# Designing a minibinder for a phosphoribosyltransferase domain

The target is a phosphoribosyltransferase domain-containing protein from Betaproteobacteria.

Target sequence: MNFPQLLKLTDTLALKIKASGFQADAIVALTRGGWIPARLLSDGLGIRELLSIGLRYSDARRTDLVAYSLPDPMPTARKLLLVEDCLESGRSLQEAKRLLEAAGNEVRTASLYITRQTMTAPDYHVIAVATPPTFPWERPAPKP

Starting binder sequence: GMTKEEFLDMALELAVDYFKHKGENEEEDIVEMVSDLLEFAPETFEVKEEVTEEDIEELIEKVRAQL

Backbone model:
């Protein structure tokens, strides 16, 4: 996929969020893939505060997610829009949601894509696909 | 991680495509988008080299030249 396609999807996602009436105070990007979609949504929704959460599995068995990056300070008592580019299982998005809710926030979730592997749909998405697209920030560098 | 060259090429492509998509390219908006990308996204994408203020200024000029 390319940036013109991304921009169209992000506009559509913004319209769906507006139509729901949810008025977030801040947007939280689930990094790494969520950052660019979240930055684009901030313009589309007029929400200037952009935060990020980074999660990774702590082991090769992929059983425990741990945060390697959290907002400092963690938001509390806020309305938050948590954004990812594409949901595979959705476990990372749900763990990020849990962390934000545990801090006393109201959280809605958004992603451009969901897949057949997605166990829990986000509150907002644009397209369901069989396999995840390759985003511009995921292009591998040529190996020597 | 990505190289600095790869990151700056991607940021240029995104910024140009964004402003062409919106049909608006006020100078303040270009500076804000480029600054946000180059200030915050390198850490996110684990860019291997430090992105400098000179890189920001050069990218702003490159974006303007293509719009």
């Amino acid at each position: 996929m390319n940036f013109p396609q991304l921009l169209k999807l992000t506009d559509t996602l913004a319209l769906k969020i507006k139509a729901s009436g949810f008025q977030a105070d801040a947007i939280v990007a689930l990094t790494r893939g969520g950052w660019i979609p979240a930055r684009l949504l901030s313009d589309g929704l007029g929400i200037r505060e952009l935060l990020s959460i980074g999660l990774r599995y702590s082991d090769a068995r992929r059983t425990d997610l741990v945060a390697y990056s959290l907002p400092d300070p963690m938001p509390t008592a806020r309305k938050l829009l948590l954004v990812e580019d594409c949901l595979e299982s959705g476990r990372s998005l749900q763990e990020a949601k849990r962390l934000l809710e545990a801090a006393g926030n109201e959280v809605r979730t958004a992603s451009l894509y969901i897949t057949r592997q997605t166990m829990t749909a986000p509150d907002y998405h644009v397209i369901a696909v069989a396999t995840p697209p390759t985003f511009p920030w995921e292009r591998p560098a040529p190996k020597p | 991680g990505m190289t600095k060259e790869e990151f700056l090429d991607m940021a240029l492509e995104l910024a140009v495509d964004y402003f062409k998509h919106k049909g608006e390219n006020e100078e303040e908006d270009i500076v804000e988008m480029v600054s946000d990308l180059l200030e915050f996204a390198p850490e996110t994408f684990e860019v291997k080299e430090e992105v400098t203020e000179e890189d920001i200024e050069e990218l702003i000029e490159k974006v303007r030249a293509q719009l």

All structures and outcomes here are computed predictions, not measurements, and real binding may differ.

## The binder's first two helices

In the binder's first helix, Leu14 packs against the target's Phe3 and Ile36. His21 lies against the target's Leu7, Lys8 and Asp11, hydrogen-bonding to the last. Would Leu14Phe + His21Tyr disrupt binding? No, predicted binding looks undisturbed. Tyr21 keeps histidine's contacts and Phe14 also reaches the target's Leu40, so there seems to be room for both rings. With no clear gain, the starting binder remains the parent, the best design so far.

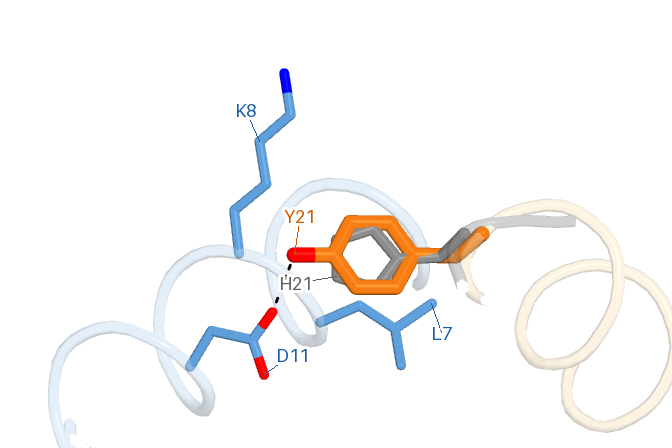
His21Tyr beside the target's Leu7, Lys8 and Asp11, with the old side chain gray, the new one orange and target residues blue. The close-ups each come from a single predicted structure, whose polar contacts are dashed; a bond that most other predictions lack is treated as absent in the text.

The binder's Glu6 touches the target's Ala141, while Phe45, in the second helix, rests on the target's Ile36 and Trp137. Is Glu6Leu + Phe45Ala harmful or helpful? Very harmful, apparently: the model cannot place this design with confidence. Removing a large ring from a hydrophobic patch is a plausible cause, though Glu6Leu may share the blame.

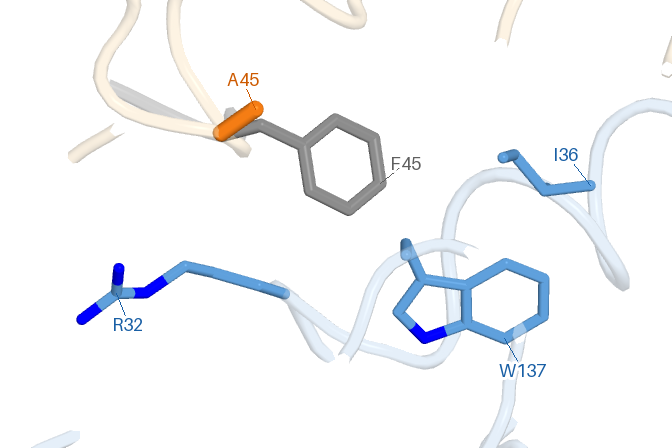
Phe45Ala, laid onto the parent's pose, near the target's Arg32, Ile36 and Trp137.

Near the binder's Phe45, Phe40 packs against the target's Trp35, and Glu46 forms a salt bridge with the target's Arg32. Would you expect Phe40Ser + Phe45Tyr + Glu46Gln to loosen the hold? Yes, it is predicted to loosen. Ser40 still touches Trp35, Tyr45 adds contacts including a hydrogen bond to Arg32's backbone, and Gln46 hydrogen-bonds to that arginine. These may not make up for the lost charge pair and ring, or for bringing a hydroxyl into a hydrophobic patch.

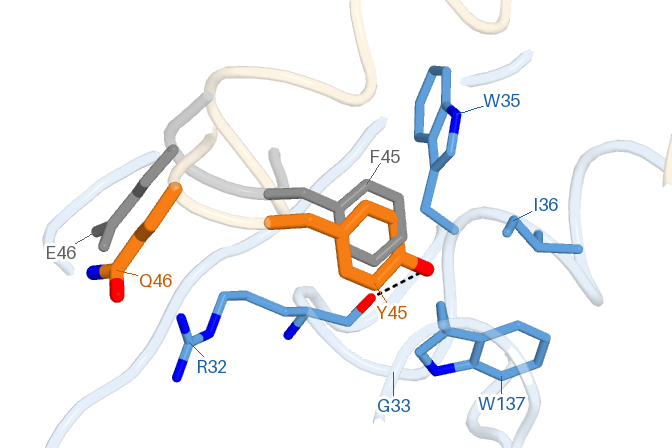
Phe45Tyr + Glu46Gln among the target's Arg32, Trp35, Ile36 and Trp137.

The binder's Glu13 touches the target's Phe3 and pairs with its Arg139, while Leu37 joins Phe40 against the target's Trp35. If we swap in Glu13Met + Leu37Phe + Phe40Val, does the binder hold on any differently? Yes, it is predicted to lose its hold badly, with no reliable bound arrangement. Losing the salt bridge or reshaping the surface against Trp35 could each be responsible.

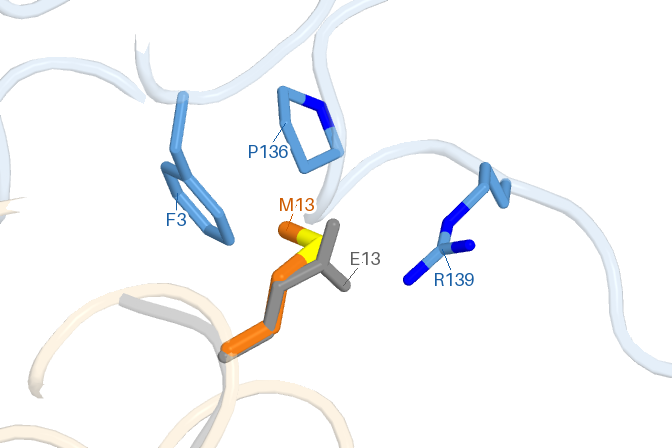
Glu13Met, laid onto the parent's pose, near the target's Phe3, Pro136 and Arg139.

Should Leu14Ile, at the binder's contact with the target's Phe3 and Ile36, go into affinity maturation? No; it seems to undermine predicted binding severely, leaving the placement uncertain. Isoleucine branches right beside the backbone, whereas leucine and the tolerated phenylalanine branch farther out, so shape probably matters more here than size.

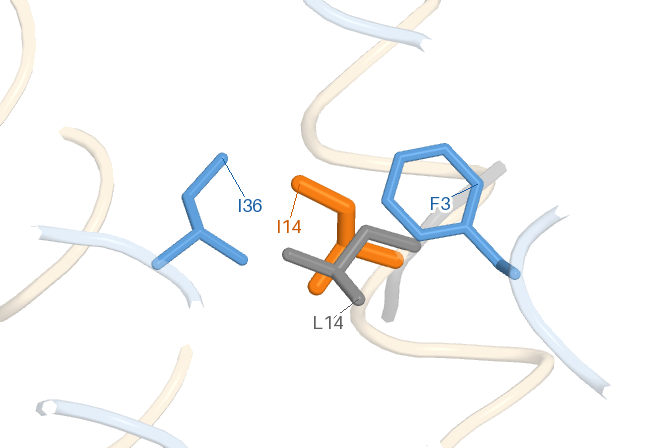
Leu14Ile beside the target's Phe3 and Ile36.

The binder's Lys22 has no lasting contact with the target, and Glu6 meets only the target's Ala141. Would Glu6Gln + Lys22Tyr disrupt binding? Yes, predicted binding is heavily disrupted, and no dependable complex emerges. The contacts do not explain this. Both designs that replace Glu6 have fared badly, but each carries a second substitution.

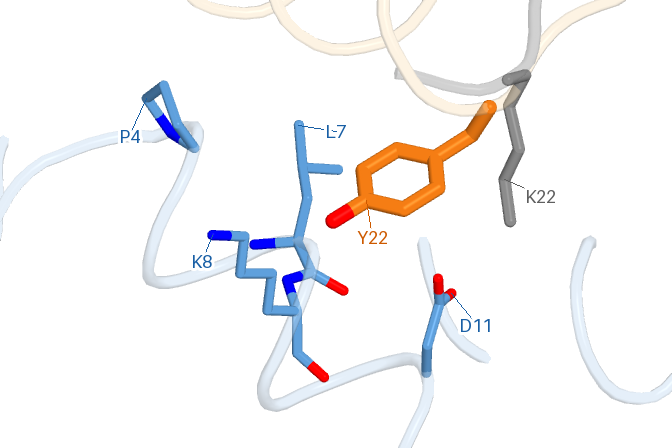
Lys22Tyr, laid onto the parent's pose, near the target's Pro4, Leu7, Lys8 and Asp11.

## Around the target's Asp11, Trp35 and Arg39

The parent is still the starting binder, whose His21 hydrogen-bonds to the target's Asp11 and whose Thr44 sits against the target's Thr31, Arg32 and Trp35. Is His21Tyr + Thr44Ala harmful or helpful? Helpful, the prediction says, and this design becomes the parent. Tyr21 preserves the hydrogen bond, Ala44 touches just Thr31 and Trp35, and the binder's Met10 now reaches the target's Ile36. A smaller residue at 44 may let the helices settle better, although tyrosine could also contribute.

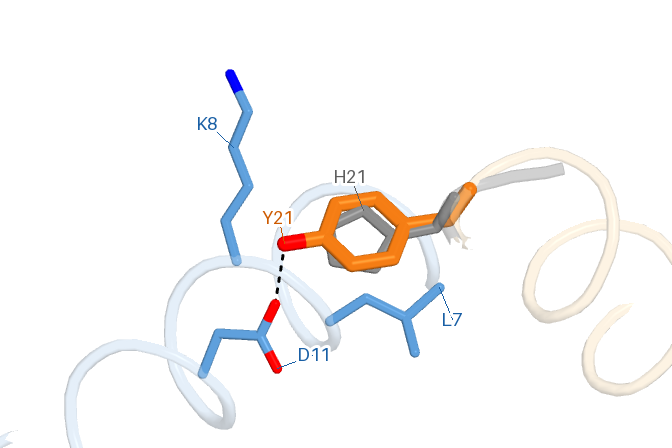
His21Tyr against the target's Leu7, Lys8 and Asp11.

Would you expect Ala44Ser, where the binder now meets the target's Thr31 and Trp35, to loosen the hold? Yes, the modelled hold loosens. Serine loses both contacts and only grazes the target's Arg32. A hydroxyl probably suits this spot less well than a plain methyl group.

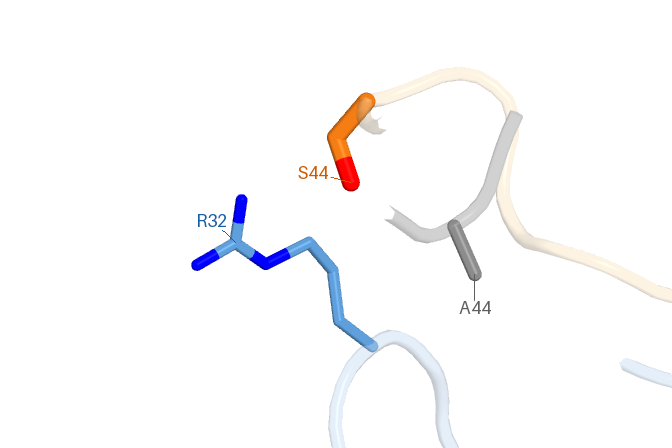
Ala44Ser near the target's Arg32, with the parent laid onto the new pose.

The binder's Met33 lies along the target's Arg39. With Met33Phe, does it hold on any differently? Yes, it is predicted to hold on better, and the substitution is kept. Phe33 touches both Arg39 and the target's Leu40. A flat ring can lie against arginine's charged group while covering nearby hydrophobic surface, which may explain the gain.

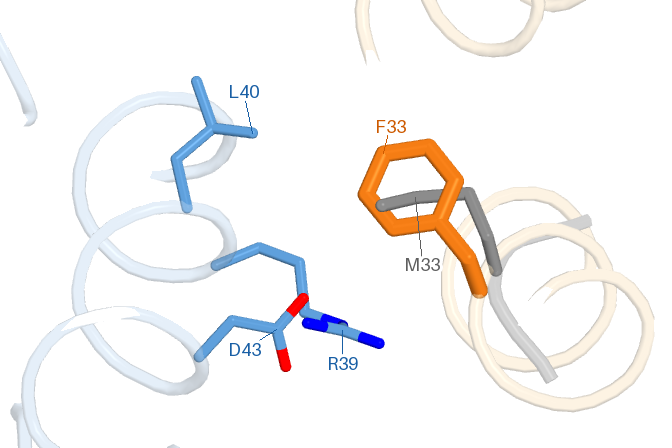
Met33Phe beside the target's Arg39, Leu40 and Asp43.

The binder's Asp17 touches the target's Phe3 and Pro4, Phe40 rests on the target's Trp35, and Glu43 has no regular partner. Should Asp17Gln + Phe40Lys + Glu43Lys go into affinity maturation? Yes; the set seems to boost predicted binding, giving a new parent. Gln17 and Lys40 keep the same partners, and Lys43 still has none. The binder's Phe45 gains contact with Trp35, while Tyr18 and Phe33 lose some packing. Lysine's long carbon chain may stand in for the ring, but the contacts reveal no clear cause, and no single substitution can be credited.

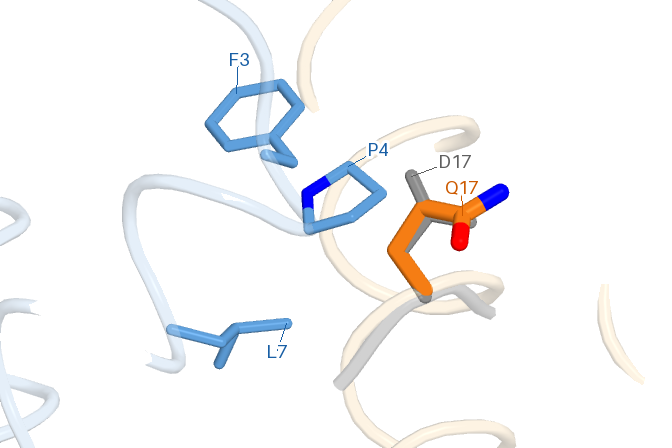
Asp17Gln near the target's Phe3, Pro4 and Leu7.

## The Phe3 patch and the rim of the interface

The binder's Tyr18 packs against the target's Leu40 and hydrogen-bonds to its Asp43, while Glu32 just brushes the target's Arg48. Would Tyr18Trp + Glu32Arg disrupt binding? Yes, severely, according to the model. Trp18 touches the target's Leu7, Leu40 and Asp43 but lacks the hydrogen bond. Arg32 on the binder brings positive charge close to the target's Arg39 and Arg48. Repulsion and the missing bond are both likely costs.

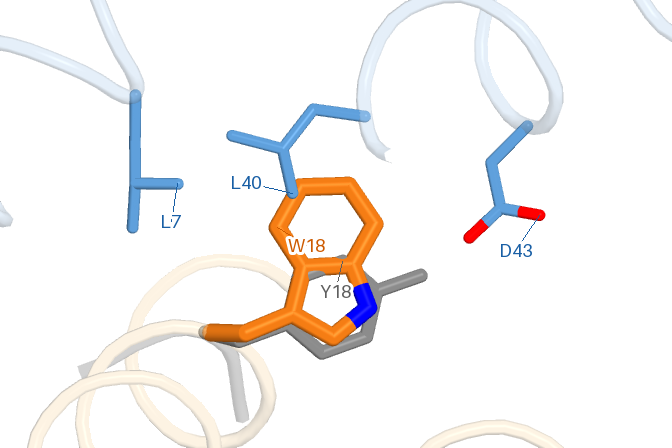
Tyr18Trp among the target's Leu7, Leu40 and Asp43.

The binder's Leu14 still meets the target's Phe3 and Ile36, and Ile60, in the third helix, lies off the interface. Is Leu14Phe + Ile60Val harmful or helpful? Neither, apparently, in the model, so the parent stays. Phe14 again reaches the target's Leu40, and Val60 makes no lasting contact. An extra contact need not bring an advantage.

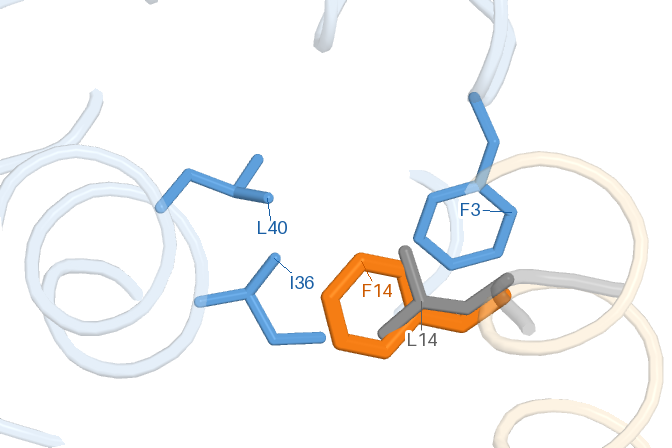
Leu14Phe against the target's Phe3, Ile36 and Leu40.

The binder's Lys48 sits in a loop without a consistent target partner. Would you expect Lys48Ala to loosen the hold? No, the predicted hold is essentially unchanged, and the parent is retained. Alanine finds no partner either, suggesting that this side chain matters little to the interface.

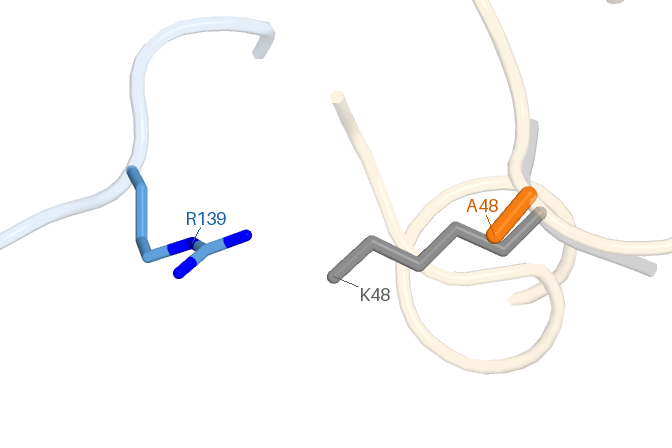
Lys48Ala, shown with the target's Arg139.

The binder's Leu14 and Gln17 both touch the target's Phe3, with Gln17 also meeting its Pro4. If we swap in Leu14Phe + Gln17Glu, is the hold any different? Not really; it is computed to be much as before, and neither is kept. Phe14 adds the target's Leu40 once more, and Glu17 keeps glutamine's contacts. Position 17 may pack through the carbon chain that the two residues share, regardless of charge.

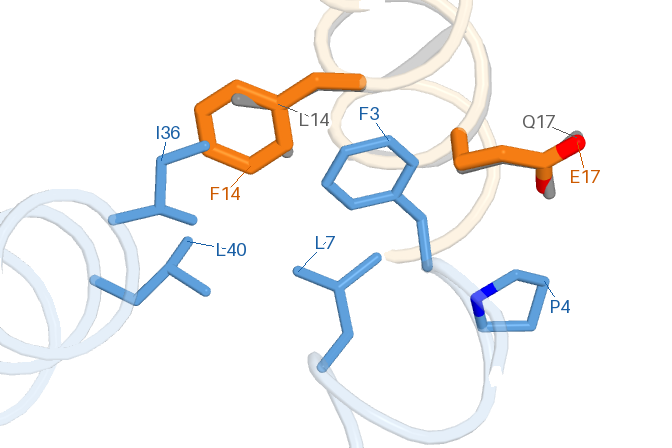
Leu14Phe + Gln17Glu near the target's Phe3, Pro4, Ile36 and Leu40.

The binder's Met10 nestles among the target's Phe3, Ile36 and Trp137, Glu13 touches Phe3, and Phe33 lies along the target's Arg39. Should Met10His + Glu13Ser + Phe33Ile go into affinity maturation? No; predicted binding suffers greatly, and the binder's position becomes uncertain. This design puts a polar ring into a hydrophobic pocket, shortens a neighbor and removes a favorable aromatic group, any of which might contribute.

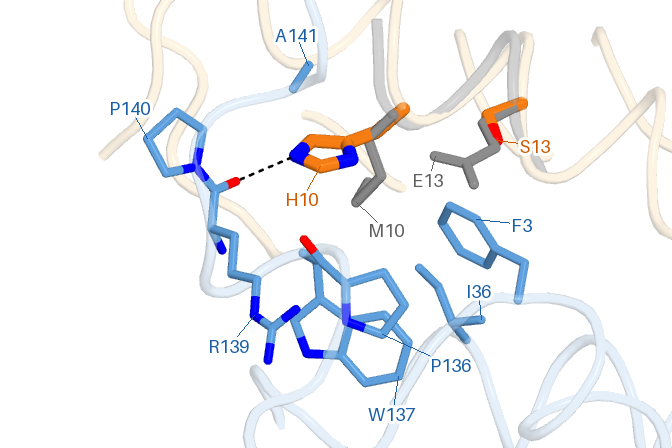
Met10His + Glu13Ser near the target's Phe3, Ile36, Trp137 and Arg139.

## Beside the target's Thr31

The binder's Ala44 touches the target's Thr31 and Trp35. Would restoring the original residue with Ala44Thr disrupt binding? Yes, predicted binding weakens. Threonine regains the target's Arg32 and some packing returns elsewhere, but the binder's Phe45 loses contact with Trp35. This reversal isolates alanine's advantage, which may come from letting the helix sit closer.

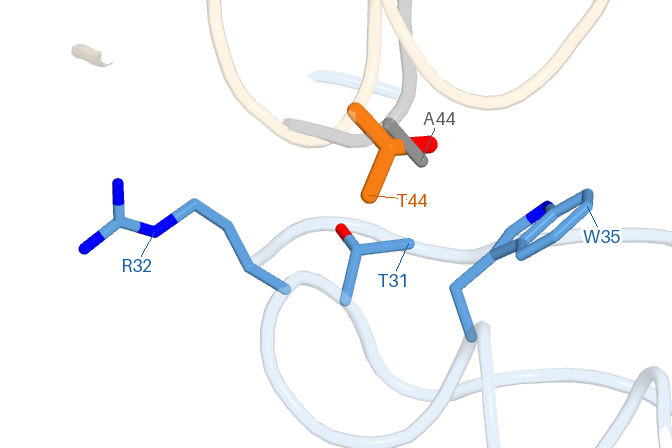
Ala44Thr beside the target's Thr31, Arg32 and Trp35.

At that same contact with the target's Thr31 and Trp35, is Ala44Met harmful or helpful? Harmful, by this prediction. Methionine keeps both partners, but the binder's Met10 loses the target's Ile36 and Phe45 loses Trp35, despite some gains elsewhere. Taken with serine and threonine, this suggests that the position needs to be both small and nonpolar.

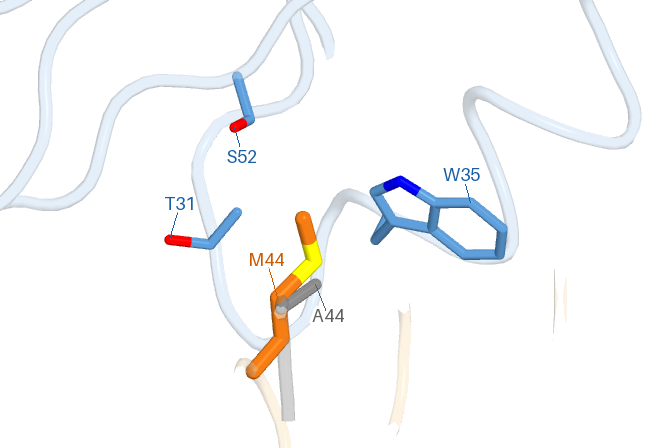
Ala44Met near the target's Thr31, Trp35 and Ser52.

## The whole interface

The best design carries Asp17Gln + His21Tyr + Met33Phe + Phe40Lys + Glu43Lys + Thr44Ala. It has a confidently modelled interface and is predicted to bind far better than the starting binder.

Final binder sequence: GMTKEEFLDMALELAVQYFKYKGENEEEDIVEFVSDLLEKAPKAFEVKEEVTEEDIEELIEKVRAQL

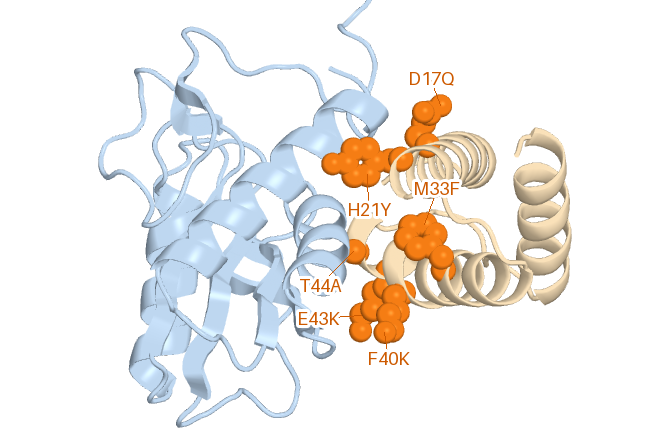
The final complex, with the target pale blue, the binder pale orange and side chains that differ from the start as orange spheres.

The predictions favor a hydrophobic center, with the binder's Met10, Leu14 and Phe45 covering the target's Phe3, Ile36 and Trp137. Position 14 appears to accept leucine or phenylalanine, but not isoleucine. The binder's Leu37, Ala41, Ala44 and Phe45 surround the target's Trp35, and lysine can serve alongside them at 40. The best-supported individual choices are alanine at 44, over serine, threonine or methionine, and phenylalanine at 33, against the target's Arg39.

Around this center, the favored design has Tyr18 and Tyr21 hydrogen-bonding to the target's Asp43 and Asp11, and Asp36 pairing with the target's Arg39. Glutamine or glutamate seems acceptable at binder position 17. The predictions also argue against positive charge facing the target's Arg39 and Arg48, against smaller or more polar residues in the hydrophobic center, and against replacing the binder's Glu6 or Glu13, although these cautions rest on combined substitutions.